Interviewer: What is the target, and where does the binder sit?

Designer: It is a DUF3224 domain-containing protein from the PVC group of bacteria. An 80-residue helical minibinder is modelled against a face of its strands, with the neighbouring loops and C-terminal helix. All structures and binding changes here are computed predictions, not laboratory measurements.

Interviewer: The target sequence is MRLTIEAEVTLTGVFMEKDQIILNYEGEIGKYGHVFFNHKLTPSDSQETKGSFTGFARTVLNDGGSIQGTLSGVWKRSGPNFRIHSLDDAIGIEDQNYVEITVDIITKNGSLKLFNLYEHW

The starting binder is NDDDVDDLSPEQKAVLDEIMDAFKDLLGDDGDEEILAALAKILVRQIKKAGEIAKNPEASANGRGFKAIVESLRASAKNQ

The predicted pose of the binder on its target:
């Protein structure tokens, strides 16, 4: 798989629920434009240092269209620093991507690397 | 059931194996078995979905329309 996009992302919200951590983001993601997305993290251990997630991504185009995607994967954290491994599936298009994100939930700054999976198709 | 590797064609299994080998190289020693297993299940579902779209693009919501929207978005992003 080949790295195709590197971008900075910003957390717009961190919601601490009883059984989930919800991370909301935005960023300029190369050819995808400005994207709003979230991760609903479910811990798998008692220390809440790792688990799985589901999420959703959306952009709104000036011509009234949008691109949507479903996100799923796994996460780990060390203190406020999260590492996200995401397999993203854009609804109704051929783009399937592996996405790796590191984000600090205190500073709300993160970085994203996107790897295109289609070269293996 | 959507993550069942036995439902994949031989060609789809080869794609899965190639991508999982690439994950092992990318993640190195940090890719534990639990991470790789979870990614593999998600990837099987995605490969099956891509195969269904290729057989019948209209099964996805307005397949032709979505392609045009993506190309417009990509063009707009390049103008930035």
């Amino acid at each position: 798989m080949r790295l195709t996009i590197e971008a900075e992302v910003t957390l717009t919200g961190v919601f601490m629920e009883k059984d989930q951590i919800i991370l909301n983001y935005e960023g300029e993601i190369g050819k995808y434009g400005h994207v709003f997305f979230n991760h609903k993290l479910t811990p798998s251990d008692s220390q809440e240092t790792k688990g799985s997630f589901t999420g959703f991504a959306r952009t709104v185009l000036n011509d009234g269209g949008s691109i949507q995607g479903t996100l799923s994967g796994v996460w780990k954290r060390s203190g406020p620093n999260f590492r996200i491994h995401s397999l993203d599936d854009a609804i109704g298009i051929e783009d399937q991507n592996y996405v790796e994100i590191t984000v600090d939930i205190i500073t709300k700054n993160g970085s994203l690397k996107l790897f295109n999976l289609y070269e293996h198709w | 059931n959507d993550d069942d590797v036995d439902d994949l064609s031989p060609e789809q299994k080869a794609v899965l194996d190639e991508i999982m080998d690439a994950f092992k190289d990318l993640l190195g020693d940090d890719g534990d078995e639990e991470i790789l297993a979870a990614l593999a299940k998600i990837l099987v579902r995605q490969i099956k979905k891509a195969g269904e779209i290729a057989k019948n693009p209209e099964a996805s919501a307005n397949g032709r329309g979505f392609k045009a929207i993506v190309e417009s978005l990509r063009a707009s992003a390049k103008n930035q």

How do they meet?

Designer: Binder F23, L39, I42 and L43 gather around target L87, forming a hydrophobic centre. Around it, binder D32, E34 and K49 form salt bridges with target K76, K50 and D89, respectively.

Interviewer: What happens with the binder replacements L43Y and K49L?

Designer: Predicted affinity decreases sharply. In helix 2, L43 touched target L87 and K49 paired with target D89. The mutant has no reliable pose, so crowding by tyrosine and loss of the charge pair are only possible explanations.

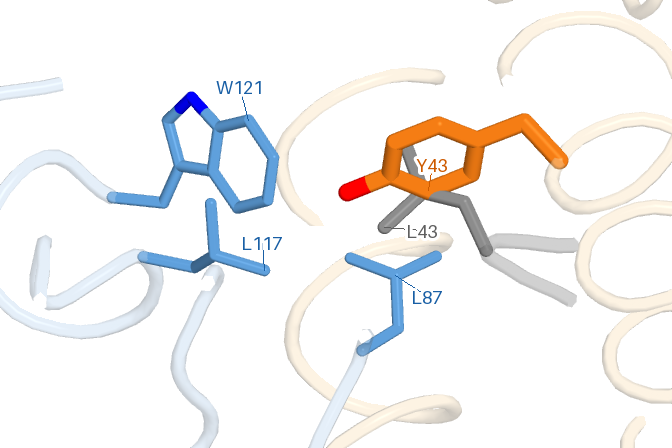
L43Y is shown near target L87, L117 and W121, with the old side chain gray, the new one orange and target residues blue. Dashes in these pictures mark polar contacts in a single prediction; a bond that most other predictions lack is treated as absent in the text.

Interviewer: What about I19F, A22Q, D25E and S72M?

Designer: Predicted affinity increases, making this the best design so far. The pose shifts. In helix 1, position 19 trades target H120 and W121 for L117, a suitable nonpolar partner for phenylalanine. Q22 hydrogen-bonds to the backbone of target M1, which alanine simply rested against. Positions 25 and 72 make no steady contact. No replacement can be credited alone, and all four carry forward.

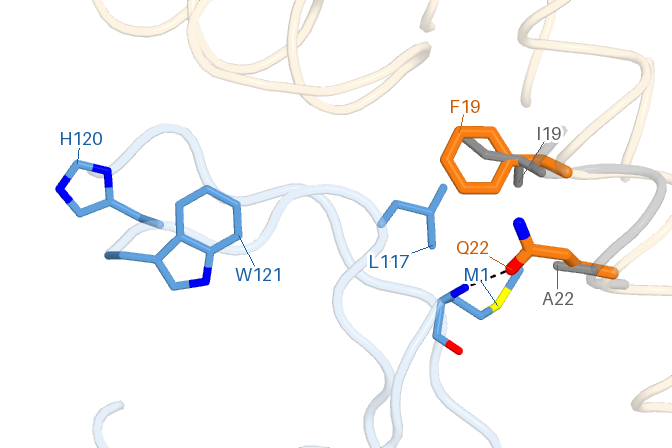
I19F and A22Q are shown with target M1, L117, H120 and W121.

Interviewer: And L26F, D30S, L43Q and F66W?

Designer: There is a large decrease in predicted affinity, and no dependable pose. L26 lay against target M1, Y98 and F115, L43 grazed target L87, and loop residues D30 and F66 met target R83 and Q96. Serine cannot keep D30's salt bridge, and the larger rings may not fit.

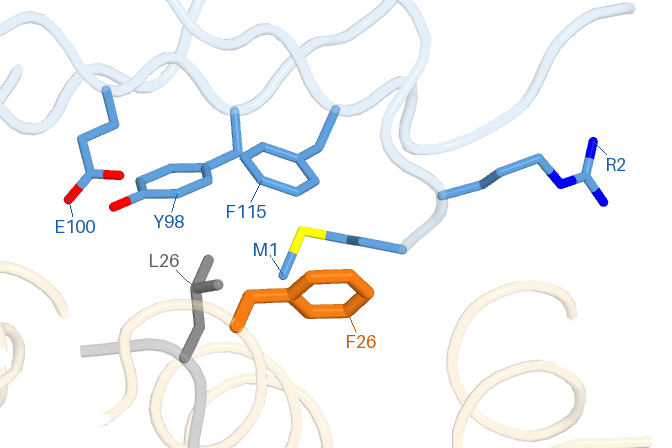
L26F is shown with target M1, R2, Y98, E100 and F115.

Interviewer: How do Q22Y, L26P, I42V and K67L fare?

Designer: Predicted affinity decreases. In a shifted pose, Y22 keeps the bond to target M1, but P26 loses target F115 and the shorter V42 loses target G73. Binder I69 takes over from F19 at target L117, while position 67 stays unengaged. Proline may also distort helix 1.

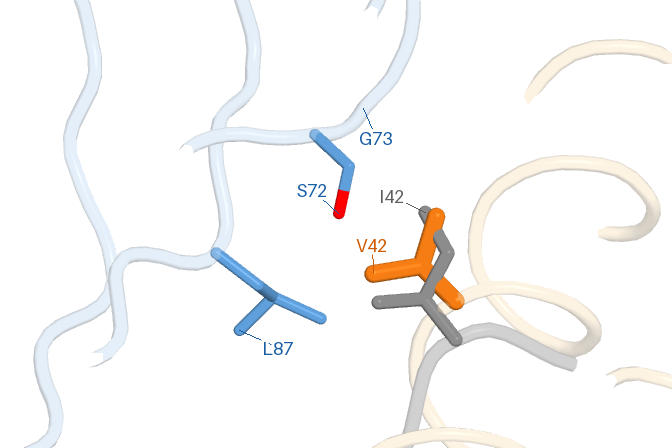
I42V is shown with target S72, G73 and L87.

Interviewer: What do D30V and A38G do?

Designer: They increase predicted affinity, and both join the best design so far. V30 leans on target R83 in place of a salt bridge, and G38 only brushes target V74, where alanine sat firmly. Neither looks like a gain locally. The benefit may lie elsewhere, as binder E34 gains a salt bridge to target K76 and binder G65 a backbone hydrogen bond to target Q96.

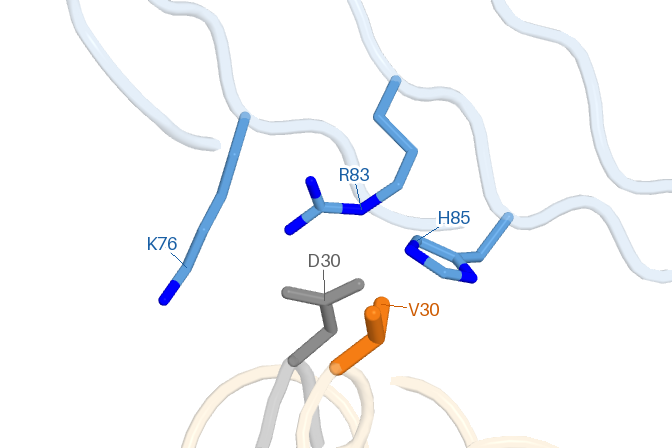
D30V is shown with target K76, R83 and H85.

Interviewer: Suppose the mutant carries L27Y, E34Q, L43Q and R64K.

Designer: Predicted affinity decreases steeply, leaving the pose uncertain. L27 and L43 had nonpolar contacts with target Y98 and L87, E34 paired with target K50 and K76, and R64 skimmed target E94. Neutralising the acid or making either leucine site more polar could be costly.

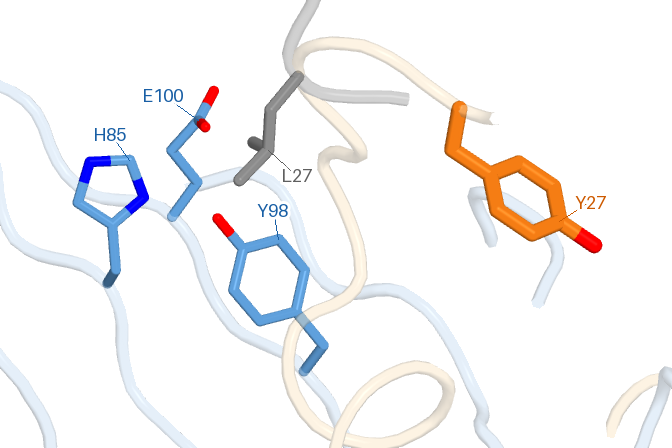
L27Y, laid onto the earlier design's pose, is shown with target H85, Y98 and E100.

Interviewer: And I35E with A61P?

Designer: This pair decreases predicted affinity. In helix 2, E35 gains a salt bridge to target R83 and a hydrogen bond to target H85, but gives up isoleucine's contact with target V74. Binder L27 and L39 also lose target Y98, and position 61 remains unengaged. The new polar bonds apparently do not repay the lost hydrophobic contact.

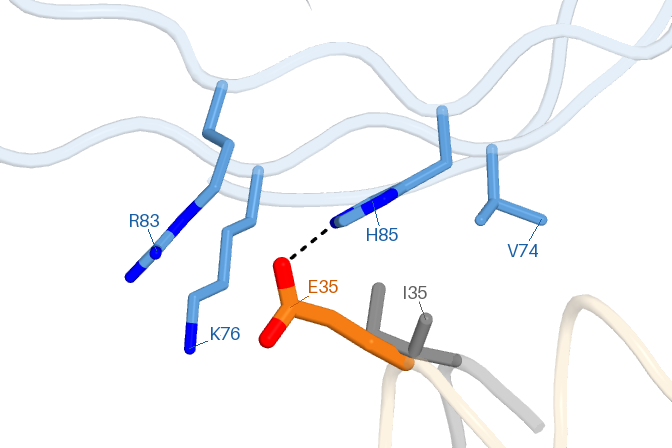
I35E is shown with target V74, K76, R83 and H85.

Interviewer: What comes of E18T, L27Y, L39V and K67A?

Designer: Predicted affinity decreases greatly, and the mutant cannot be placed reliably. E18 touched target W121, K67 touched target E94, and both leucines met target Y98, with L39 also reaching target L87. The shorter side chains may fall out of reach, or tyrosine may crowd its site.

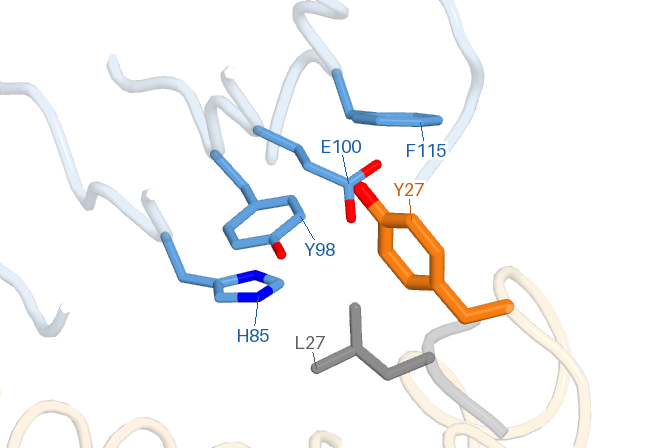
L27Y is shown with target H85, Y98, E100 and F115.

Interviewer: How about F23W, D32E, A61K and F66D?

Designer: The result is a large decrease in predicted affinity. W23 adds target L87 to its contacts and E32 adds a salt bridge to target R83, while K61 finds no partner. But the pose shifts, and binder L27, V30 and G65 lose their contacts with target Y98, R83 and Q96. F66 rested on target D89, which may repel an aspartate.

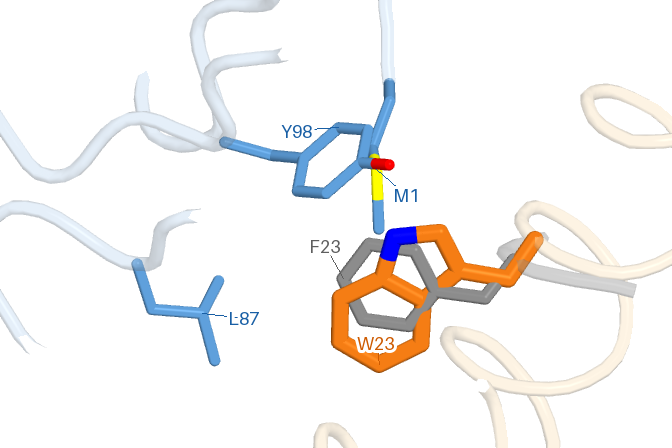
F23W is shown with target M1, L87 and Y98.

Interviewer: And F19R, L39F, N62D and I69V?

Designer: Predicted affinity decreases markedly, with no trustworthy pose. F19 covered target L117, L39 met target L87 and Y98, N62 grazed target E94, and I69 held target Q96. A charge at 19 or a rigid ring at 39 may suit those hydrophobic surfaces poorly.

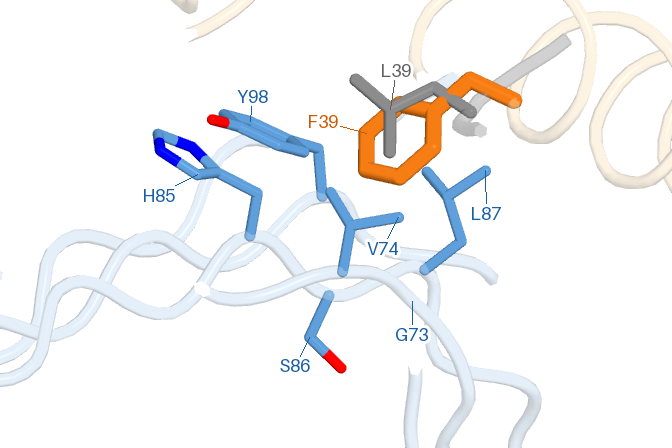
L39F is shown with target G73, V74, H85, S86, L87 and Y98.

Interviewer: What happens with F23L, L26I, R64K and E71K?

Designer: Predicted affinity increases, and all four enter the best design so far. Positions 23 and 26 both leave target M1: L23 now touches target L87, Y98 and L117, while I26 keeps target Y98 and F115. Binder Q22 moves its hydrogen bond to the backbone of target L117. In helix 3, K71 forms a salt bridge with target E94, replacing glutamate's hydrogen bond to target Y118, and K64 merely brushes target I91. A closer fit of helix 1 and the new charge pair may both help.

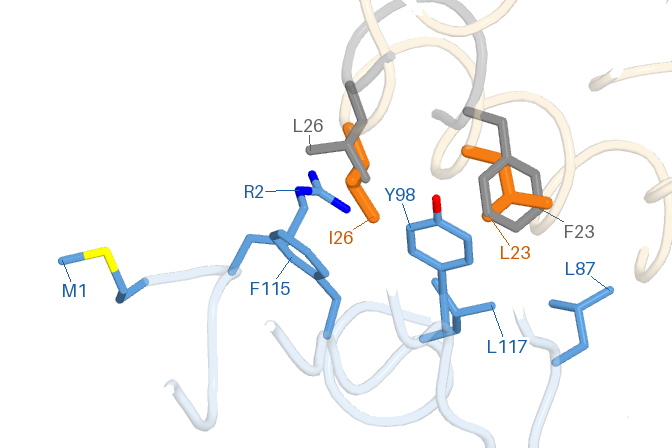
L26I and F23L are shown with target M1, R2, L87, Y98, F115 and L117.

Interviewer: What about E18F, G38R, G63W and M72V?

Designer: A steep decrease in predicted affinity follows, and the pose is unresolved. E18 and M72 both touched target W121, with M72 also on target Y118. G38 skimmed target V74, and G63 target I91 and G92. Bulky residues may lack room at those glycines, and valine lacks methionine's reach.

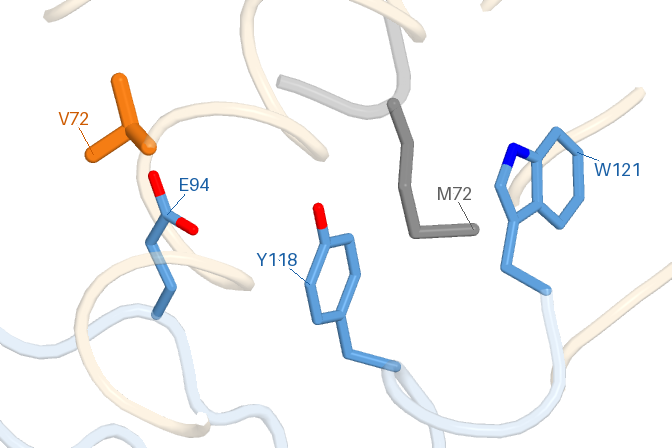
M72V, laid onto the earlier design's pose, is shown with target E94, Y118 and W121.

Interviewer: And A75K with S76A?

Designer: Predicted affinity is essentially unchanged. Neither helix 3 position had a steady contact, and K75 now only grazes target W121, so both appear peripheral. Neither replacement is kept.

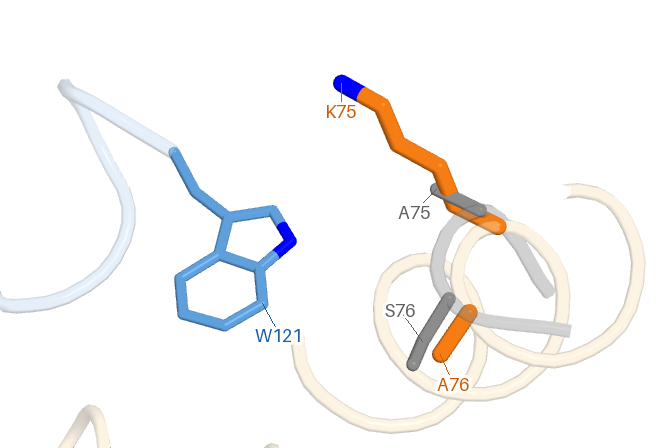
A75K and S76A are shown with target W121.

Interviewer: How do I35L and M72S fare?

Designer: Predicted affinity decreases sharply. L35 keeps target H85 but loses target K76, and S72 gives up methionine's contacts with target Y118 and W121. The pose shifts, and binder E18 also leaves target W121. Serine was tolerated at 72 in the starting design, so the interface may have come to rely on methionine, though I35L could share responsibility.

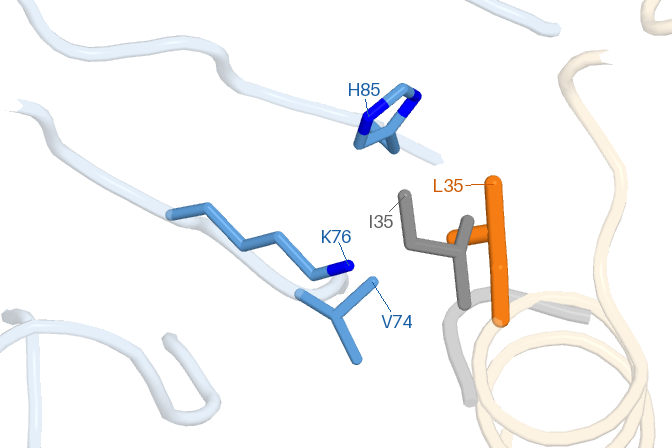
I35L is shown with target V74, K76 and H85.

Interviewer: What do A14S, F19L, L23F and I26E do?

Designer: They greatly decrease predicted affinity. S14 loses a faint touch on target W121, and L19 moves from target Q96 and L117 to Y118. F23 adds target M1, and binder Q22 swings back there from target L117. E26 loses target Y98, plausibly because a carboxylate suits that aromatic patch poorly.

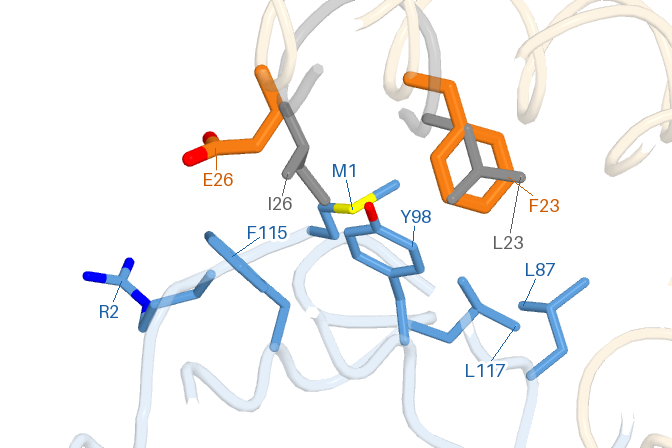
L23F and I26E are shown with target M1, R2, L87, Y98, F115 and L117.

Interviewer: And E18Y, I26E, I42N and G65Y?

Designer: Predicted affinity decreases heavily, and no convincing pose emerges. I26 covered target Y98 and F115, and I42 covered target S72, G73 and L87. Polar replacements would probably be costly to bury there. The tyrosines might also disturb the edges near target W121 and D89.

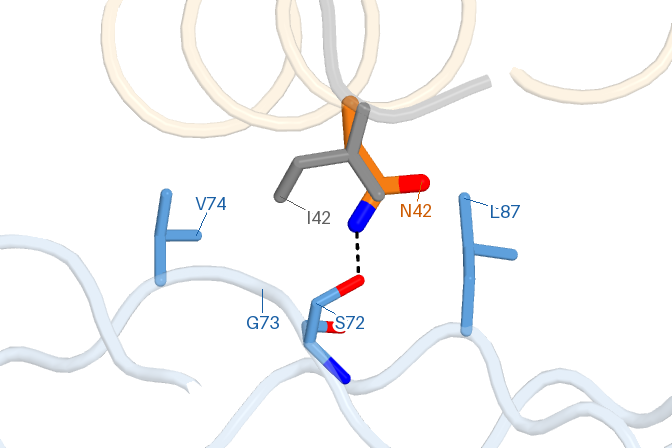
I42N is shown with target S72, G73, V74 and L87.

Interviewer: Suppose the replacements are E18V, F19Q, L39R and L43R.

Designer: The decrease in predicted affinity is large, and the binder has no settled placement. E18 met target W121, F19 met target Q96 and L117, and both leucines touched target L87. Arginines there would likely push charge into the hydrophobic centre.

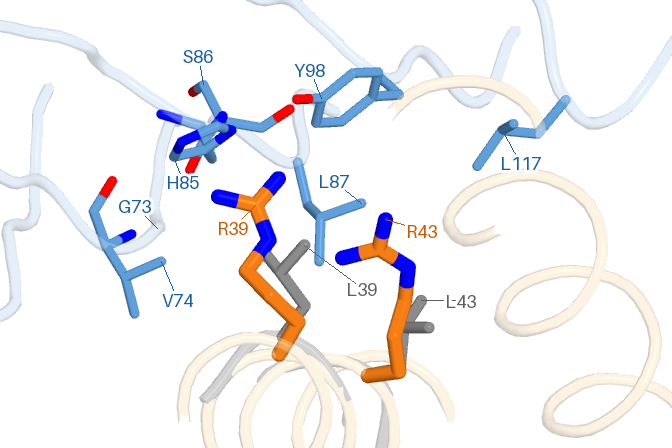
L39R and L43R, laid onto the earlier design's pose, are shown with target G73, V74, H85, S86, L87, Y98 and L117.

Interviewer: What about L23V and I42R?

Designer: Predicted affinity decreases strongly. R42 loses isoleucine's contact with target G73 and hydrogen-bonds to target T70, S72 and the L87 backbone, but in a different pose. V23 lands on target V74, away from target L87, Y98 and L117. The added bonds seem a poor trade for the earlier hydrophobic fit.

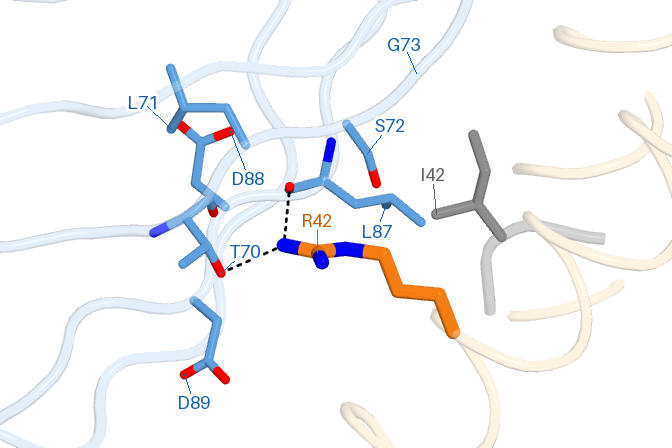
I42R is shown with target T70, L71, S72, G73, L87, D88 and D89.

Interviewer: Which design is best overall?

Designer: The one combining I19F, A22Q, F23L, D25E, L26I, D30V, A38G, R64K, E71K and S72M. Its predicted affinity is far above that of the start, and its interface is confidently modelled.

Its sequence is NDDDVDDLSPEQKAVLDEFMDQLKEILGDVGDEEILAGLAKILVRQIKKAGEIAKNPEASANGKGFKAIVKMLRASAKNQ

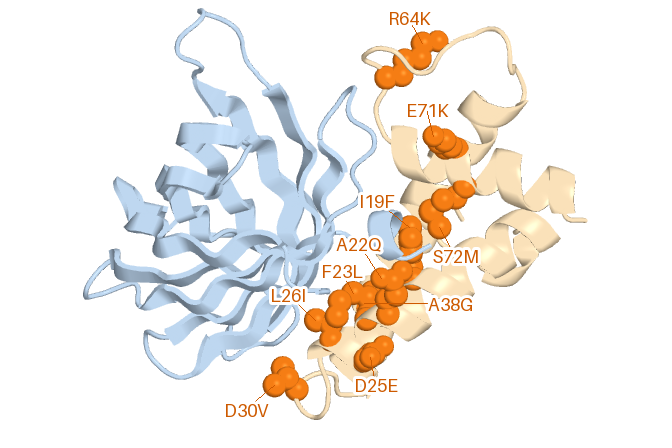
The final complex is shown with the target pale blue, the binder pale orange and side chains that differ from the start as orange spheres.

Interviewer: So what does this target want from a binder?

Designer: Replacements always came in groups, so preferences at single positions are inferences. The predictions favor medium-sized aliphatic side chains at the centre: binder L23, I26, L27, I35, L39, I42 and L43, covering the surface around target H85, L87, Y98 and F115. Beside them, they favor aromatic F19 and hydrogen-bonding Q22 at target L117, and the long, nonpolar M72 against target Y118 and W121.

At the rim they favor complementary charges, with binder D32 and E34 facing target K76 and K50, binder E25 facing target R2, and binder K71 facing target E94. They disfavor charged or polar residues in the centre, larger rings in place of its aliphatic side chains, proline within helix 1, and extra hydrogen bonds gained at the expense of hydrophobic fit.